The target is a PABS domain-containing protein from Actinomycetes.

Target sequence: MDSLDPSTERDLATQALARHDRPRTVLVGGLGLGFTTRAVLADPRVEHVDVVELSAPLVRWARAGLVAELAGLEEERCRLHVADVADVLTGGHEPPGPWDLVLLDVDNGPGFLVHAENADLYRVPGLARARDALEPGGVLVVWSSHVAPDLHAHLQDVAAPGETVAEVPIRVRRDGRSFTYALYVLHRGAAA

Starting minibinder: MSEKVKRIIEQLLSLIEYLMEKIAKIANSGHHSSETEEKIEELLELILILMYFIRRILRRFERQ

This is the structural model for those sequences.
Amino acid sequence: MDSLDPSTERDLATQALARHDRPRTVLVGGLGLGFTTRAVLADPRVEHVDVVELSAPLVRWARAGLVAELAGLEEERCRLHVADVADVLTGGHEPPGPWDLVLLDVDNGPGFLVHAENADLYRVPGLARARDALEPGGVLVVWSSHVAPDLHAHLQDVAAPGETVAEVPIRVRRDGRSFTYALYVLHRGAAA
Amino acid sequence: MSEKVKRIIEQLLSLIEYLMEKIAKIANSGHHSSETEEKIEELLELILILMYFIRRILRRFERQ
Repeated sequence: MDSLDPSTERDLATQALARHDRPRTVLVGGLGLGFTTRAVLADPRVEHVDVVELSAPLVRWARAGLVAELAGLEEERCRLHVADVADVLTGGHEPPGPWDLVLLDVDNGPGFLVHAENADLYRVPGLARARDALEPGGVLVVWSSHVAPDLHAHLQDVAAPGETVAEVPIRVRRDGRSFTYALYVLHRGAAA
Repeated sequence: MSEKVKRIIEQLLSLIEYLMEKIAKIANSGHHSSETEEKIEELLELILILMYFIRRILRRFERQ
């Protein structure tokens, strides 16, 4: 394990994968430098990954191999989609759900690429759509750069009776400095 | 800052420099069209995205 990598995106993937017995289908909100997606693809249980990225030029560059970290990422098990993840989660844009895992990052890009609907994604109506996009028994994980009590409360409001919401604070120490980020995990109930 | 993270940042900066040079060549090439203007806007969007990635990497090494 490389302790100096941007491991927080890998933590999102590894924590989500650890919480599901058979994570066959995964939605990843945002392409970034591909760390989350590569970590998901490294799990042999995963059969298909949909990555939703708002920037068409970034997706074209990834496909052209112009960003070394993104080279070869789109493979048989992984598709990149140019869309707003909020539209995908509501069923207003391809690809269609549901998924076993949905992985979201609250800090989802520079401001010029963020739609107003993305700001609302982390409130109750948007989070309810993300929950509903899960397969029964599926897991939603939301990454936050800090402990977020409002996000935690919103997820608790979205969870159906018997479903669980967990806050997982993670302290990272690098070069004598530390910061804390948090994962918020919702487990959707299994089918009856 | 690890050597791997340092190399990633250096690579992103090199890509930004390449994109800036490409914009300059298009801007200096003569007649402007809607196609060349659209290409310049695409290259500018990529520069901003790469700068965002660099800032996000650097922020993970700050205490704020």

Every structure and outcome here reflects a computed view of the interface, not a laboratory measurement.

## Mutant 1: position 50

What Leu50Phe does, basically, is boost predicted binding greatly. On the binder's second helix, leucine rests against target Trp61; phenylalanine keeps that contact and also reaches target Val67. The larger, flat ring probably covers this nonpolar patch more completely. This mutant becomes the parent sequence, the basis for the next comparison.

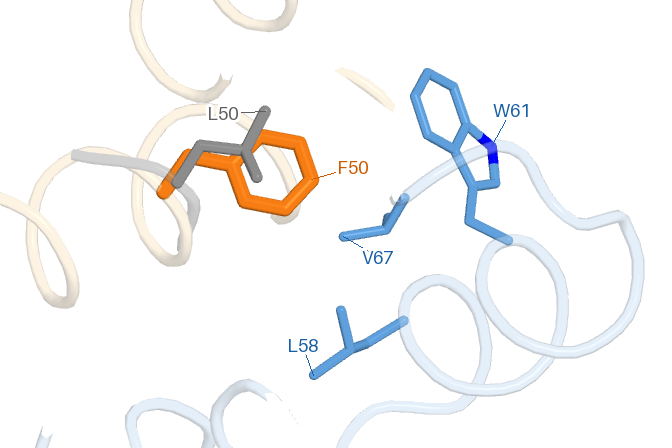
Leu50Phe beside target Leu58, Trp61 and Val67, with the old side chain gray, the new one orange and target residues blue. Only one of the repeated predictions is pictured each time, with dashes for its possible hydrogen bonds; the description keeps to bonds found in a majority of the models.

## Mutant 2: position 58

Versus the parent sequence, Leu58Glu is predicted to bind about equally well. Neither side chain at this second-helix position makes lasting contact with the target, which may explain why a charge is tolerated, although the binder shifts in its site. The replacement is not kept.

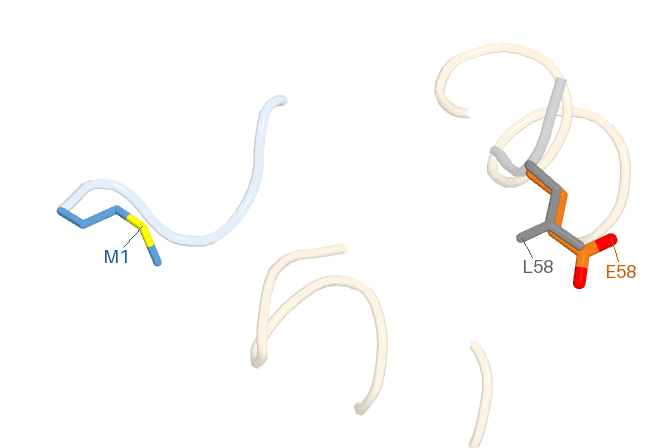
Leu58Glu, shown with target Met1.

## Mutant 3: positions 3, 11 and 63

Computationally, the binder carrying Glu3Lys, Gln11Asn and Arg63Asp compares favorably with the parent sequence. In the first helix, Gln11 only grazes target Ala68 and Glu69, whereas the shorter asparagine hydrogen-bonds to Glu69. Binder position 3 stays clear of the target, and Asp63, in the tail, brushes the oppositely charged target Arg177. The hydrogen bond is a plausible contributor, but its effect is not isolated. All three replacements carry forward.

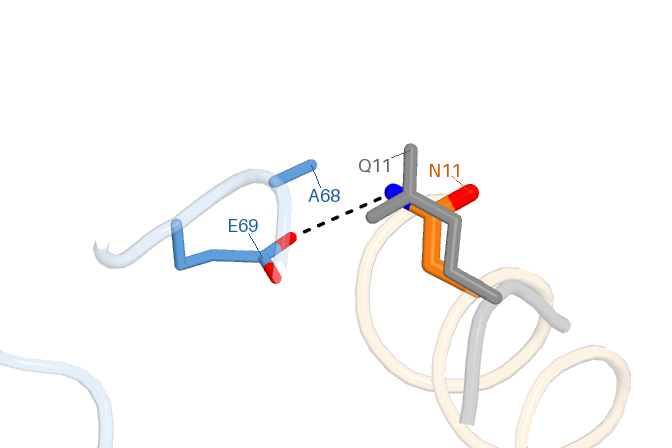
Gln11Asn beside target Ala68 and Glu69.

## Mutant 4: positions 11, 19 and 46

Consider Asn11Gln, Leu19Tyr and Leu46Gln, which together worsen predicted binding severely. No reliable bound arrangement emerges, so the new contacts are unknown. In the parent sequence, Asn11 bonds to target Glu69, Leu19 touches target Trp61, and Leu46 lies against target Pro57, Leu58 and Trp61. A polar glutamine may suit that last, oily surface poorly. The mutant is discarded.

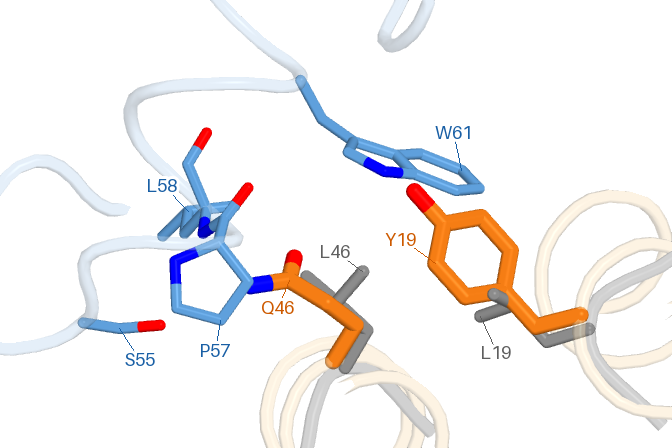
Leu46Gln and Leu19Tyr, laid onto the earlier pose, with target Ser55, Pro57, Leu58 and Trp61.

## Mutant 5: position 61

If we introduce Phe61Trp, predicted binding holds roughly steady. Near the end of the second helix, phenylalanine leans on target Arg174 and makes a backbone hydrogen bond to target Arg177; tryptophan lies against Arg177 instead. One ring-to-arginine contact apparently substitutes for another, and Phe61 stays.

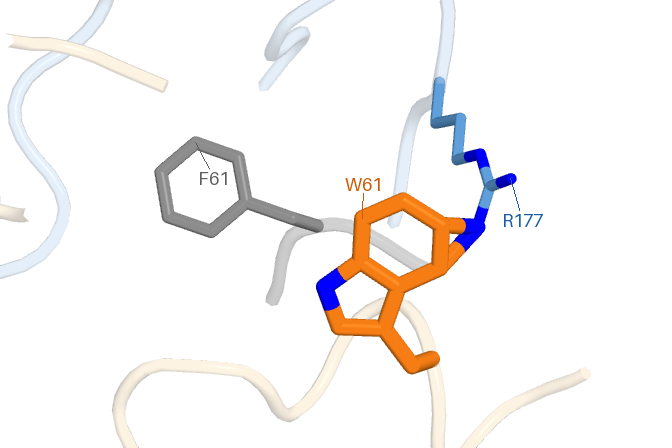
Phe61Trp near target Arg177, with the old binder laid onto the new pose.

## Mutant 6: position 45

What Glu45Ile does is reduce predicted binding. The second-helix glutamate hydrogen-bonds to target Ser55 and rests on target Pro57. Isoleucine, whose side chain cannot hydrogen-bond, meets target Phe112 instead, and backbone bonds at both ends of the binder disappear. The new nonpolar contact seems not to repay these losses, so Glu45 remains.

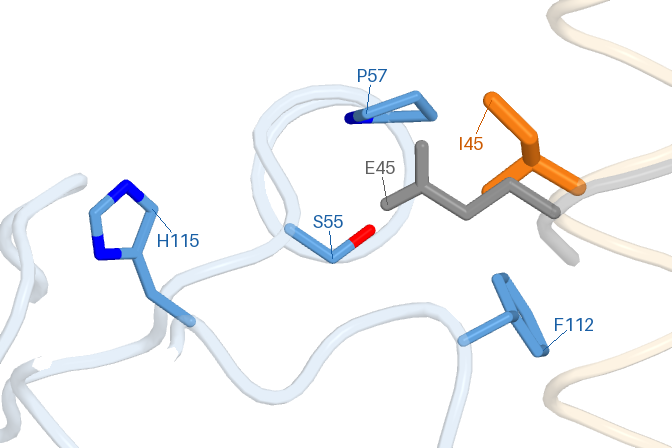
Glu45Ile among target Ser55, Pro57, Phe112 and His115.

## Mutant 7: positions 19 and 63

Versus the parent sequence, Leu19His with Asp63Asn is expected to bind far worse. First-helix His19 still touches target Trp61, and Asn63 still skims target Arg177, though without a complementary charge. Elsewhere, binder Leu15 loses target Val67 and binder Phe50 loses target Leu58. These modest changes do not readily explain so large a drop. Neither replacement is kept.

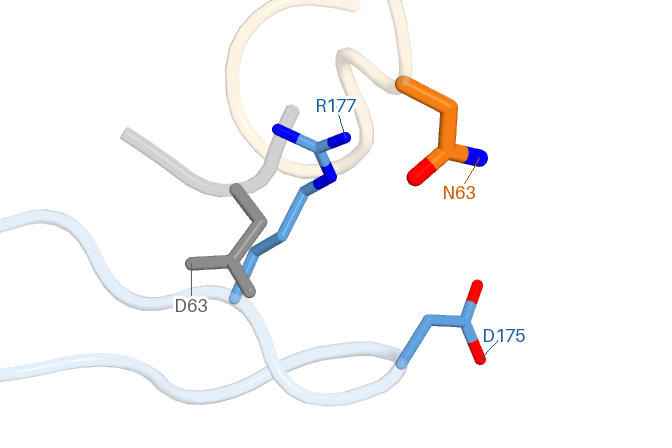
Asp63Asn near target Asp175 and Arg177, with the old binder laid onto the new pose.

## Mutant 8: positions 46, 52 and 59

Computationally, the binder carrying Leu46Met, Tyr52Gln and Arg59Met, all in the second helix, compares very unfavorably with the parent sequence. Met46 keeps leucine's partners, and position 59 remains marginal. Tyr52, however, hydrogen-bonds to the backbone of target Asp107 and Gly109, whereas glutamine only touches target Phe112, and the binder shifts. Losing tyrosine's hold on that loop is a likely cause. The parent sequence stands.

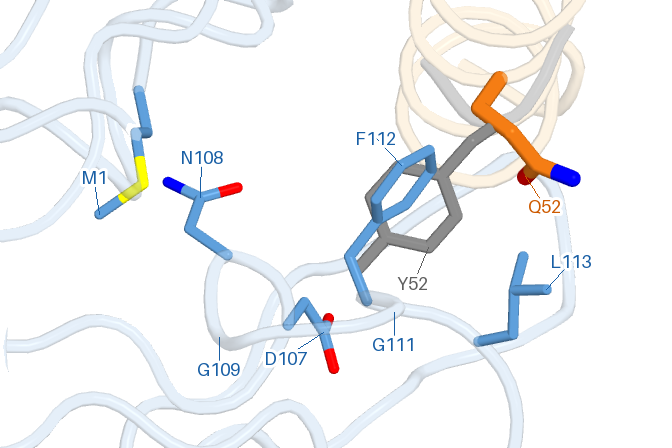
Tyr52Gln with target Asp107, Asn108, Gly109 and Phe112.

## Mutant 9: positions 8, 48 and 57

Consider Ile8Val, Leu48Tyr and Ile57Met, which together leave predicted binding about the same. First-helix position 8 trades target Phe35 for Glu69. On the second helix, previously unengaged position 48 reaches target Phe112, while position 57 gives up target Leu4 and barely reaches Leu33. Gains and losses may cancel, and none of the three is adopted.

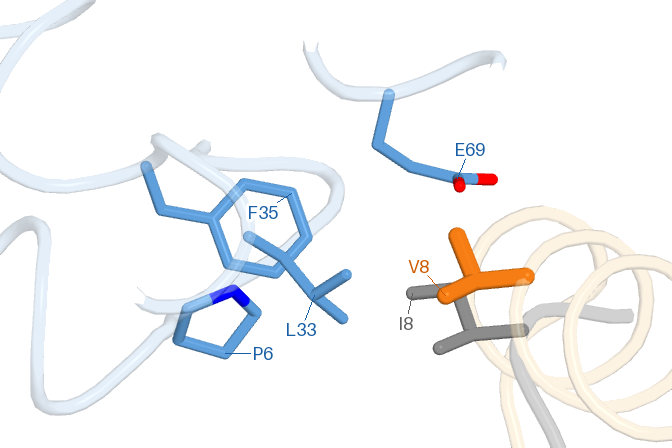
Ile8Val among target Pro6, Leu33, Phe35 and Glu69.

## Mutant 10: positions 46, 56 and 60

If we introduce Leu46Ile, Arg56Phe and Arg60Glu, we see far looser predicted binding. Ile46 retains the old contacts. Binder Arg56 forms a salt bridge with target Asp105, bonds to the Asp107 backbone and lies against Trp143; phenylalanine loses all of this. Binder position 60 exchanges target Asp2, Asp5 and Phe179 for a hydrogen bond to Thr8, and the pose moves. Removing two positive charges and adding a negative one probably suits this acidic region badly. The mutant is set aside.

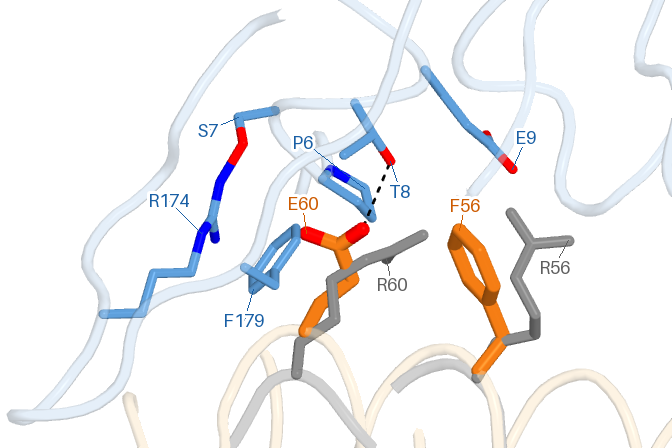
Arg60Glu and Arg56Phe with target Thr8, Glu9, Arg174 and Phe179, the old binder laid onto the new pose.

## Mutant 11: positions 42, 57 and 59

What Glu42Leu, Ile57Val and Arg59Lys do together is weaken predicted binding. Leu42, early in the second helix, keeps target Pro57 but cannot reproduce glutamate's salt bridge to target Arg60. Val57 lets go of target Leu4, Lys59 loses a faint contact with target Asp107, and the binder repositions. The missing charge pair may matter, though it is not tested alone. The parent sequence is retained.

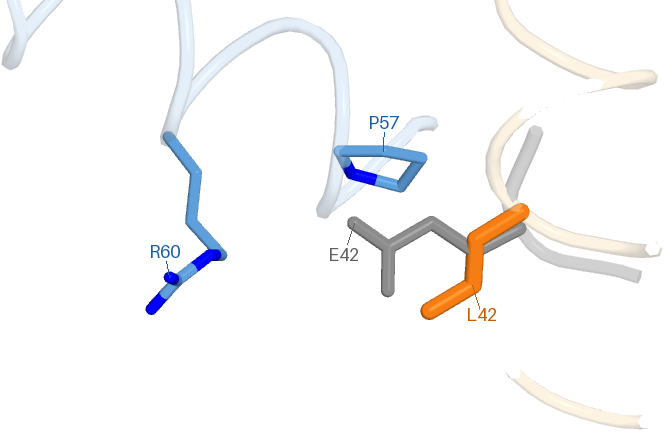
Glu42Leu beside target Pro57 and Arg60.

## Mutant 12: positions 15 and 50

Versus the parent sequence, Leu15Phe with Phe50Val is predicted to bind much worse. First-helix Phe15 adds target Trp61 to leucine's contact with Val67, but Val50 loses target Leu58 and Val67 without finding another partner. Together with the first mutant, this suggests that position 50 needs enough bulk to reach the patch. Both replacements are dropped.

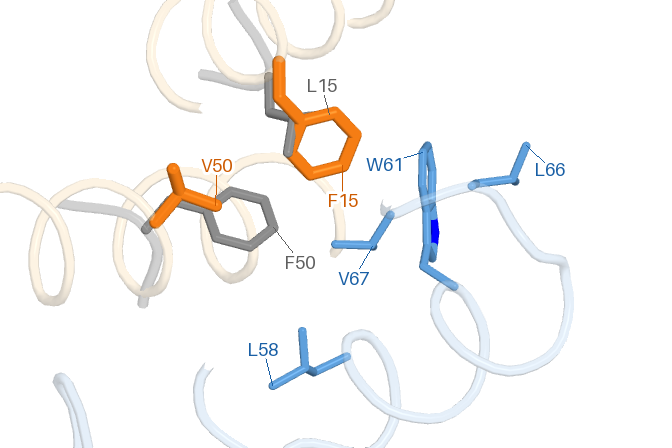
Leu15Phe and Phe50Val with target Leu58, Trp61, Leu66 and Val67.

## Mutant 13: positions 56, 61 and 63

Computationally, the binder carrying Arg56His, Phe61Lys and Asp63Asn compares unfavorably with the parent sequence. Histidine, shorter and mostly neutral, loses arginine's bonds to target Asp105 and Asp107 and merely grazes Leu4. Lys61 keeps the backbone bond to target Arg177 but leaves Arg174, while Asn63 remains peripheral. The result again hints that binder Arg56 matters, and nothing carries forward.

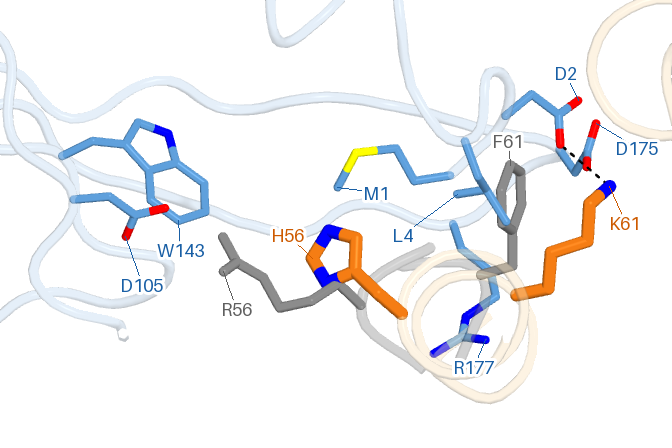
Arg56His and Phe61Lys with target Leu4, Asp105, Trp143 and Arg177.

## Mutant 14: positions 19 and 60

Consider Leu19Ala and Arg60Phe, which together improve predicted binding. Ala19 largely withdraws from target Trp61, while binder Leu15 and Leu43 now reach that ring, perhaps because room has opened. Phe60 gives up the salt bridge to target Asp2 but stays against target Phe179, a suitable aromatic partner. Positive charge thus seems dispensable at position 60, although credit cannot be divided between the replacements. This mutant becomes the parent sequence.

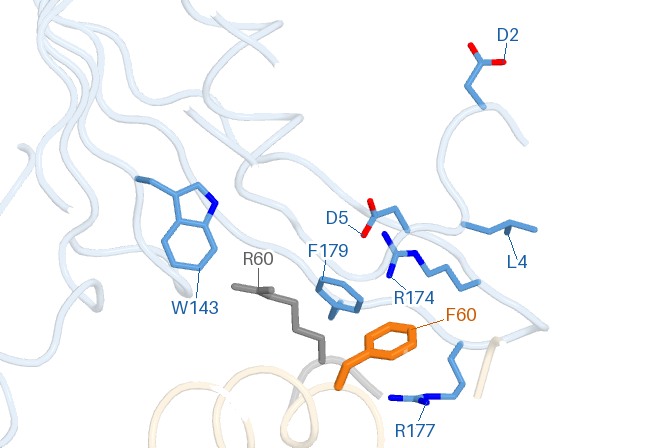
Arg60Phe with target Asp2, Asp5, Trp143 and Phe179.

## Mutant 15: positions 7, 12 and 15

If we introduce Arg7Thr, Leu12Ala and Leu15Gly into the first helix, predicted binding loosens sharply. Thr7 gains only a glancing contact with target Glu69. Ala12 loses target Leu33, and Gly15 scarcely meets target Trp61, where leucine covered both Trp61 and Val67. Lost nonpolar contact is a likely cause, and glycine may also destabilize the helix. The mutant is not kept.

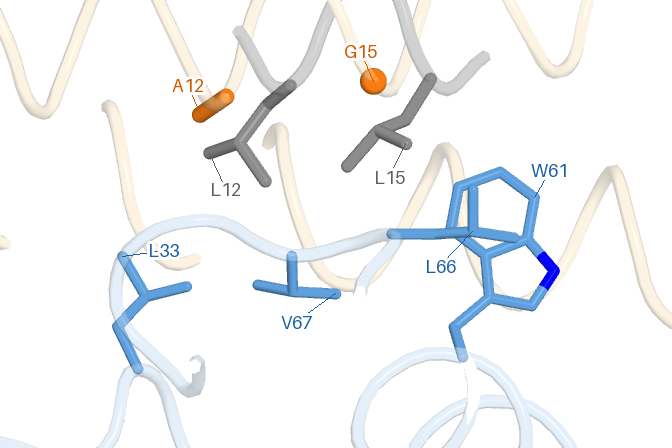
Leu15Gly and Leu12Ala with target Leu33, Trp61, Leu66 and Val67.

## The resulting design

The best design overall is mutant 14, predicted to bind far better than the starting sequence through a confidently modelled interface. It carries Glu3Lys, Gln11Asn, Leu19Ala, Leu50Phe, Arg60Phe and Arg63Asp.

Final sequence: MSKKVKRIIENLLSLIEYAMEKIAKIANSGHHSSETEEKIEELLELILIFMYFIRRILRFFEDQ

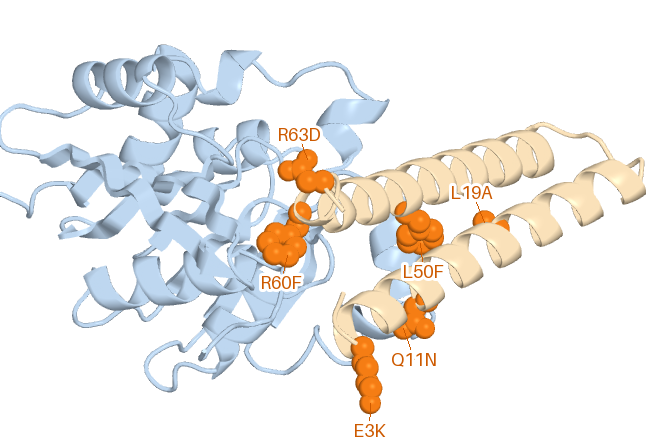
The final complex, with the target pale blue, the binder pale orange and side chains that differ from the start as orange spheres.

The predictions favor nonpolar cover for target Leu33, Pro57, Leu58, Trp61 and Val67, supplied by binder Leu12, Leu15, Leu46, Ile49, Phe50 and Phe53. The clearest single gain comes from an aromatic ring at position 50. A small residue at 19 is favored in combination with phenylalanine at 60, which faces target Phe179.

Around this core, the predictions favor matched polar partners: binder Asn11 for target Glu69, Glu42 for target Arg60, Glu45 for target Ser55, Tyr52 for the target Asp107 backbone, and Arg56 for target Asp105. They disfavor making position 45 nonpolar. On the less direct evidence of combined replacements, they also disfavor shrinking positions 12, 15 or 50, placing polar rings at 19 or an acid at 60, and giving up Glu42, Leu46, Tyr52 or Arg56.